# Designing a nanobody against a DUF2845 domain-containing protein

Target, a DUF2845 domain-containing protein: MSMANRYLLGCLLALSMMPAAQASMRCGTTLINEGDLTVDVLRKCGEPDHREVIPPSSPQGGGVTVEQWVYGPSNGMYRYLRFLDGKLVEIRVTRG

Starting nanobody, with residues numbered sequentially along the chain: EVQLVESGGGLVQAGGSLRLSCVASGIIVASSLLAWYRQPPGNERDWVATILNRFSYYADSVKGRFTVSRDNAKNTLYLQMNSLEPEDTATYYCWDYDSKIWGQGTLVTVSS

Predicted structure:
Amino acid sequence: MSMANRYLLGCLLALSMMPAAQASMRCGTTLINEGDLTVDVLRKCGEPDHREVIPPSSPQGGGVTVEQWVYGPSNGMYRYLRFLDGKLVEIRVTRG
Amino acid sequence: EVQLVESGGGLVQAGGSLRLSCVASGIIVASSLLAWYRQPPGNERDWVATILNRFSYYADSVKGRFTVSRDNAKNTLYLQMNSLEPEDTATYYCWDYDSKIWGQGTLVTVSS
Repeated sequence: MSMANRYLLGCLLALSMMPAAQASMRCGTTLINEGDLTVDVLRKCGEPDHREVIPPSSPQGGGVTVEQWVYGPSNGMYRYLRFLDGKLVEIRVTRG
Repeated sequence: EVQLVESGGGLVQAGGSLRLSCVASGIIVASSLLAWYRQPPGNERDWVATILNRFSYYADSVKGRFTVSRDNAKNTLYLQMNSLEPEDTATYYCWDYDSKIWGQGTLVTVSS
């Protein structure tokens, strides 16, 4: 009873411990994740090799500011980070 | 080439609901930075909502009433509009940030 119960509870706990799908990127010994702010990414990963800022397109100032940062090439890889209103929302890694 | 085609507009009474669709080709909706805008009659185009990955952003005037979503299998962006008000009357457009392509628009008219 107790050994089988602990095994079944362990399996359920392992299933429930699966994290929500979330992109992350390693910078040296640290990670950045979706939701991180620009200042956090700068502190962890340093200045990007390229940065583009697209301000809100609405004449009344509505909308989100879109930033794209590019790191690389490093070992032939480029890392593209997209920020909406200063919050990291996308990480893509491509060769190129 | 990128094409965006809106549909689902029409005439609805205040308090009603509509769901707009934006069918895309030339881009992958699942991974695109997409937005809804609207242009009220005789006015400039106003931002409504933006979506990328799990993040959605809304204009203050529509928060709690409108929900942006996607159907990746149909490569389609949606705008669910609830509790519609006459001030929501506009032509609604979808927009792809990367290609800078607008759809042709779909007219929503909310009667009082």

All structures and changes in binding here come from prediction, not measurement.

## CDR1 and CDR2 against the target's strands

Q: The binder's Leu52, in CDR2, rests against the target's Arg82, Val89 and Glu90. What does Leu52 to Arg do?

A: Predicted binding is sharply reduced, and the binder can no longer be placed with confidence. Arginine might have paired with Glu90, but it probably brings too long a side chain, and a like charge, next to Arg82.

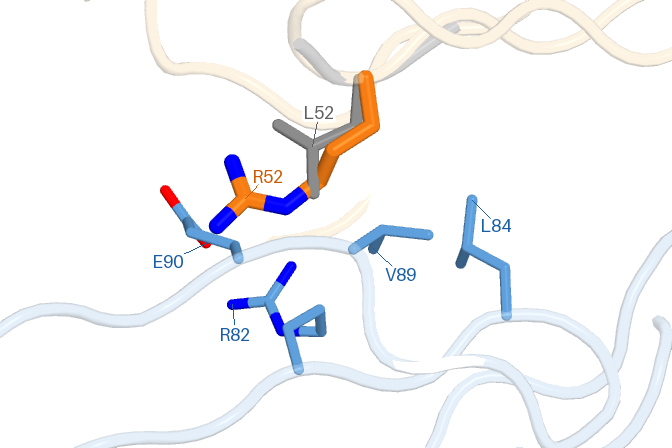
Leu52 to Arg laid onto the earlier pose near the target's Arg82, Val89 and Glu90, with the old side chain gray, the new one orange and target residues blue. Each close-up shows one of several predicted models, with close polar atoms joined by dashes; the description keeps to bonds found in a majority of the models.

Q: In CDR1, the binder's Leu33 sits on the target's Val66 and Leu84. How does Leu33 to Asp fare?

A: It is expected to hurt badly, and no reliable pose emerges. Burying a carboxylate against two hydrocarbon side chains would strip away its water and offer little in return.

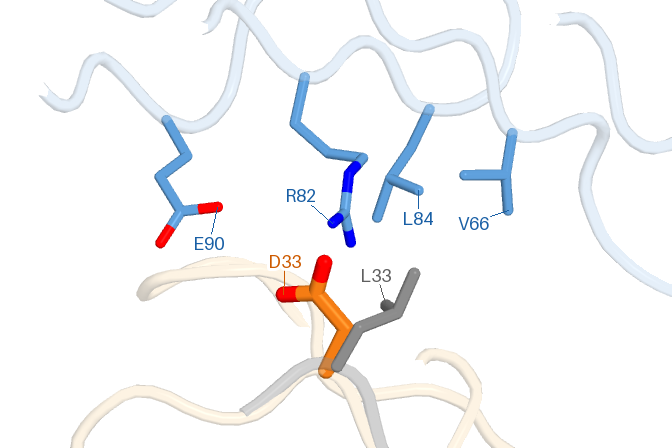
Leu33 to Asp laid onto the earlier pose, by the target's Val66, Arg82 and Leu84.

Q: The binder's Asn53 hydrogen-bonds to the backbone of the target's Val89. What about Asn53 to Tyr?

A: Predicted binding is reduced. Tyrosine leans on the target's Glu90 and hydrogen-bonds to it, but the link to Val89 is gone. A short bond to a strand's backbone may anchor the loop better than one between mobile side chains.

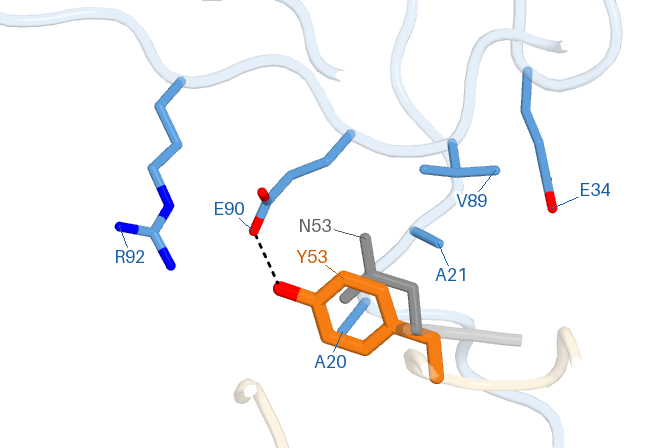
Asn53 to Tyr, with the target's Val89, Glu90 and Arg92.

Q: Back at the binder's contact with the target's Val66 and Leu84, what comes of Leu33 to Phe?

A: Predicted binding is improved, and this design becomes the reference, the best so far and the base for further substitutions. The ring keeps both contacts and reaches the target's Arg82, while the binder's Leu52 now touches Leu84. A larger nonpolar surface seems to cover this patch more fully.

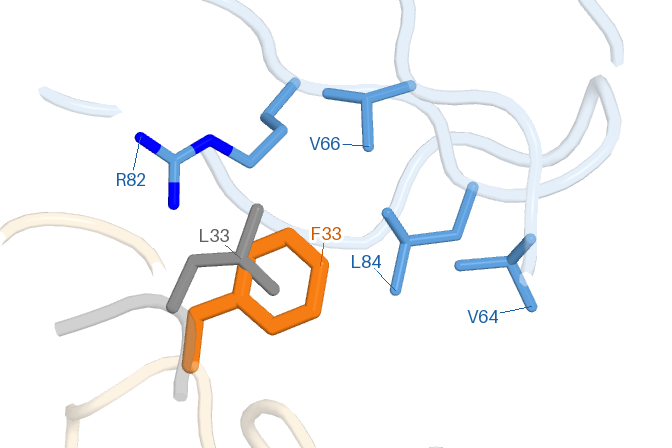
Leu33 to Phe, among the target's Val64, Val66, Arg82 and Leu84.

Q: The binder's Thr50 touched the target's Val64 at the start, but has no consistent partner in the reference. What is the effect of Thr50 to Arg?

A: It is expected to hurt a great deal, leaving the complex without a dependable pose. A residue with few contacts can still have little room, and arginine probably crowds the target's nearby glycine-rich loop.

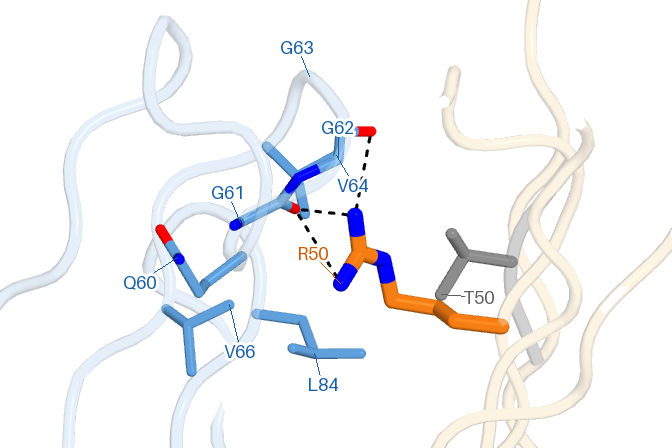
Thr50 to Arg, beside the target's Gly61, Gly62, Gly63 and Val64.

Q: The binder's Ser31 only grazes the target's Glu90. Does Ser31 to Thr matter?

A: Predicted binding is unchanged, so serine stays. Threonine brushes the target's Glu90 and Arg92, apparently too lightly for an extra methyl group to count.

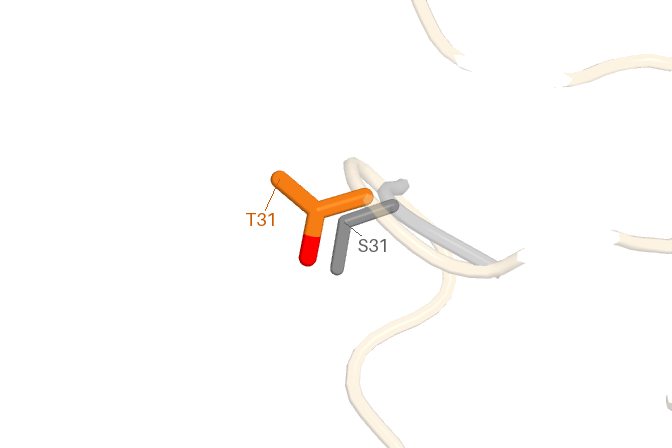
Ser31 to Thr, with no target residue close enough to be drawn.

Q: The binder's Phe55 lies across the target's Glu34, Gly35, Lys87 and Val89. What happens with Phe55 to Glu?

A: Predicted binding is greatly reduced. Glutamate forms a salt bridge with Lys87 and still touches Val89, but loses Glu34 and Gly35. The binder's Arg54 also gives up its hydrogen bond to the Glu34 backbone, and its Tyr97 leaves the target's Val66. One ion pair seems a poor exchange for a broad ring, especially with the acidic Glu34 nearby.

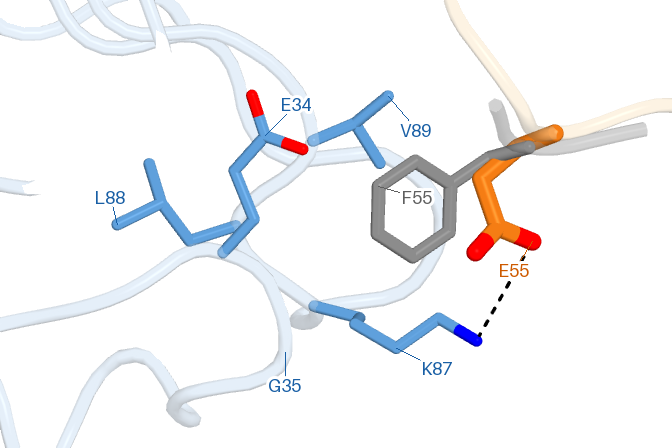
Phe55 to Glu, near the target's Glu34, Gly35, Lys87 and Val89.

Q: In the reference, the binder's Leu52 touches the target's Leu84, Val89 and Glu90. How does Leu52 to Gln compare?

A: It is expected to help, and the reference now carries both Phe33 and Gln52. Glutamine stays against Val89 and hydrogen-bonds to the target's Arg82 and Glu90. Elsewhere, the binder's Phe33 and Trp95 reach the target's Gly62, and its Tyr57 reaches Asp85. A neutral amide both donates and accepts hydrogen bonds, which likely lets it serve two opposite charges where arginine could not.

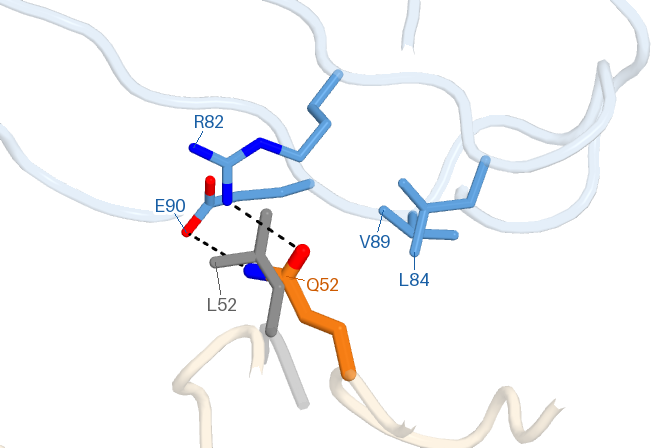
Leu52 to Gln, with the target's Arg82, Val89 and Glu90.

## CDR3 and the rim of the interface

Q: The binder's Tyr97, in CDR3, contacts the target's Gln60, Val66 and Arg82. What follows from Tyr97 to Arg?

A: Predicted binding is reduced by a wide margin, and the binder's placement becomes uncertain. Losing the ring over Val66 and putting a positive charge beside Arg82 could both contribute.

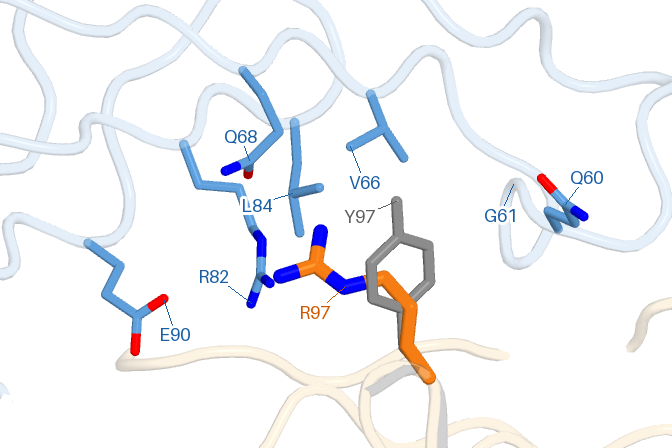
Tyr97 to Arg laid onto the earlier pose, near the target's Gln60, Val66 and Arg82.

Q: At the same site, Tyr97 to Phe removes only the hydroxyl. How does that design do?

A: The substitution is expected to hurt, though less than arginine. Of tyrosine's partners, phenylalanine keeps only Gln60, and the binder's Gln52 slips off the target's Val89. The hydroxyl may help seat the ring, although the contacts show no hydrogen bond to explain this.

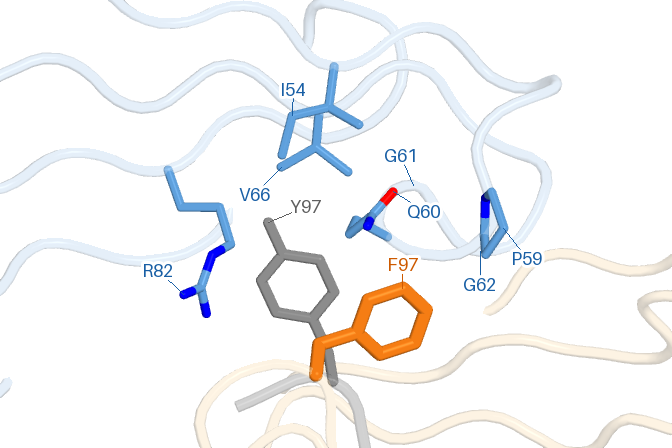
Tyr97 to Phe, with the target's Gln60, Val66 and Arg82.

Q: The binder's Ser31 still just skims the target's Glu90. What does Ser31 to Arg bring?

A: Predicted binding stays about level, and the reference stands. Arginine also makes only glancing contact with Glu90, forming no salt bridge. Together with threonine, this suggests a position that mostly faces solvent.

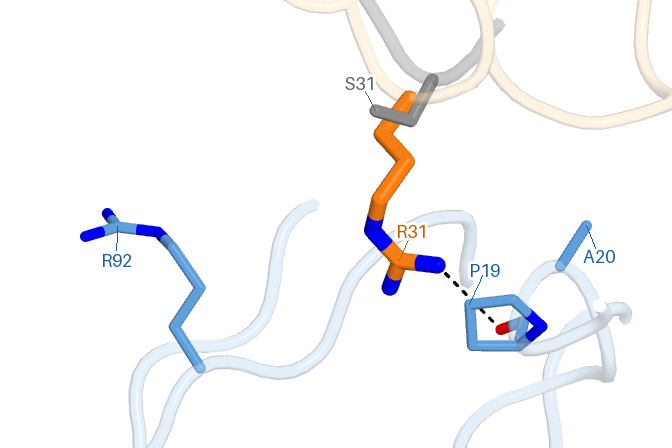
Ser31 to Arg, near the target's Pro19, Ala20 and Arg92.

Q: The binder's Tyr57 covers the target's Val64, Leu84 and Asp85, and hydrogen-bonds to the Leu84 backbone. What about Tyr57 to Trp?

A: Predicted binding is essentially unchanged, so tyrosine is retained. Tryptophan touches the same residues without the hydrogen bond. The binder's Trp47 loses the target's Val64, and its Asp98 comes close to the like-charged Glu90. The larger ring may roughly offset these costs.

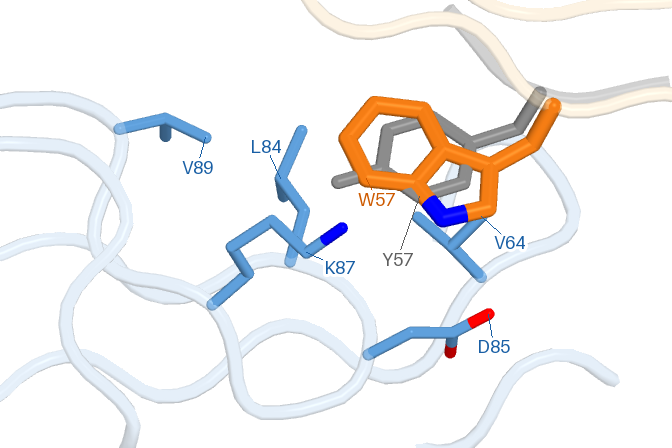
Tyr57 to Trp, against the target's Val64, Leu84 and Asp85.

Q: The binder's Lys100 leans on the target's Gln60. What is the result of Lys100 to Gly?

A: It is expected neither to help nor to hurt, and is not carried forward. Glycine has no lasting contact with the target, so the lysine's touch on this loop probably contributes little.

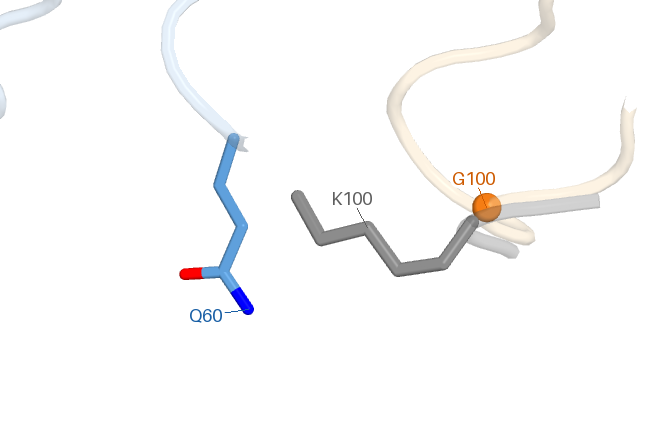
Lys100 to Gly, beside the target's Gln60.

## Around the target's Val64, Leu84 and Val89

Q: Returning to the binder's ring on the target's Val64, Leu84 and Asp85, how does Tyr57 to Met fare?

A: Predicted binding is reduced. Methionine keeps Val64 and Leu84 but loses Asp85 and the backbone hydrogen bond, while the binder's Tyr97 picks up the target's Gly61. Tryptophan managed without that bond, so the lost Asp85 contact or the smaller surface is the likelier cause.

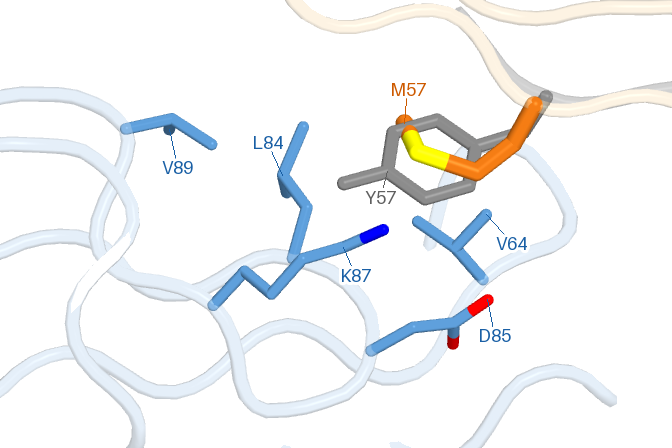
Tyr57 to Met, with the target's Val64, Leu84 and Asp85.

Q: The binder's Phe33 nestles among the target's Gly62, Val66, Arg82 and Leu84. What does Phe33 to Tyr do?

A: Predicted binding is strongly reduced. Tyrosine keeps Val66, Arg82 and Leu84 and hydrogen-bonds to the target's Gly61 backbone, but no longer rests on Gly62. The binder's Trp95 also loses the target's Gln60. The hydroxyl may nudge this loop aside, though the contacts do not fully explain so large a drop.

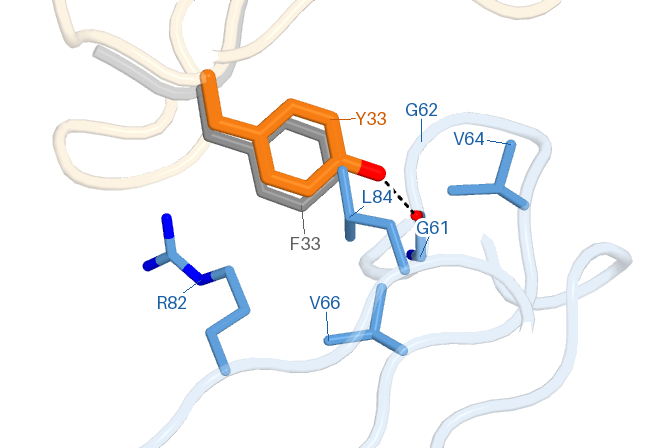
Phe33 to Tyr, among the target's Gly61, Gly62, Val66, Arg82 and Leu84.

Q: The binder's Phe55 still spans the target's Glu34, Gly35, Lys87 and Val89. What comes of Phe55 to Ile?

A: It is expected to hurt. Isoleucine reaches only Lys87 and Val89. The binder's Tyr97 gains the target's Gly61, but its Arg54 again loses the hydrogen bond to the Glu34 backbone. Since glutamate shed the same contacts here, the ring's reach seems to matter as well as its nonpolar character.

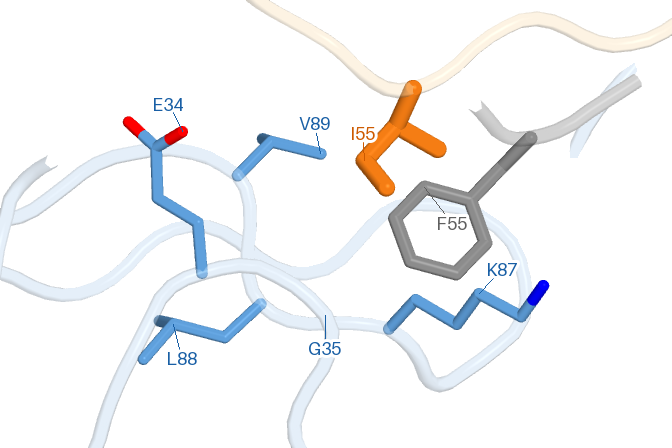
Phe55 to Ile, near the target's Glu34, Gly35, Lys87 and Val89.

Q: With the binder's Tyr57 still on the target's Val64, Leu84 and Asp85, what is the effect of Tyr57 to Lys?

A: Predicted binding is improved, making this design the reference. Lysine lets go of Leu84 but lies along Val64, forms a salt bridge with Asp85 and hydrogen-bonds to the target's Gly63 backbone. The binder's Tyr37 gains a hydrogen bond to the target's Gly62 backbone, and its Arg54 rearranges against Glu34. Meanwhile, the binder's Trp47 leaves Val64 and its Phe55 leaves Glu34. Lysine probably suits the site by combining a hydrocarbon stem, like methionine's, with a charged tip that engages Asp85.

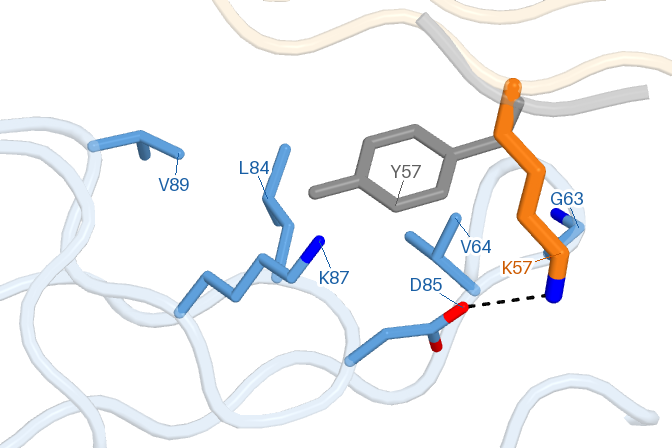
Tyr57 to Lys, with the target's Gly63, Val64 and Asp85.

## What this target wants from a binder

The best design carries Leu33 to Phe, Leu52 to Gln and Tyr57 to Lys. Its predicted binding is greatly improved over the start, and its interface is modelled with confidence.

Final nanobody: EVQLVESGGGLVQAGGSLRLSCVASGIIVASSFLAWYRQPPGNERDWVATIQNRFSKYADSVKGRFTVSRDNAKNTLYLQMNSLEPEDTATYYCWDYDSKIWGQGTLVTVSS

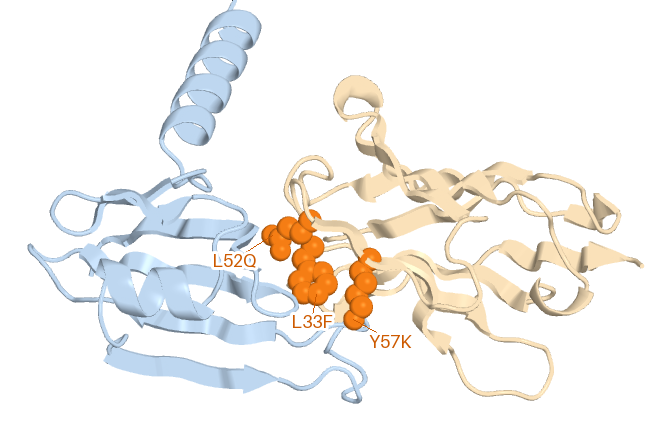
The whole final complex, with the target pale blue, the binder pale orange and the side chains that differ from the start as orange spheres.

The predictions favor aromatic cover for the target's nonpolar strand residues. The binder's Phe33 and Tyr97 share Val66 and Arg82, while its Phe55 ends up against Val64, Leu84, Asp85 and Val89. The exact ring matters: position 33 prefers no hydroxyl, and position 97 prefers to have one.

Around these rings, the predictions favor well-matched polar groups. The binder's neutral Gln52 links the target's Arg82 and Glu90, its Asn53 holds the Val89 backbone, and its Lys57 pairs with Asp85. The binder's Asp98 keeps its salt bridge to Arg82, and its Tyr37, Trp47 and Thr50 hydrogen-bond to the Gly62 backbone, though only Thr50 among these was varied. Binder positions 31 and 100 look tolerant.

The substitutions to avoid, by these predictions, are arginine at binder positions 50, 52 and 97, an acid at 33 or 55, a smaller side chain at 55, tyrosine at 33 or 53, and methionine at 57. A new hydrogen bond or salt bridge is not expected to help if it costs the surrounding fit.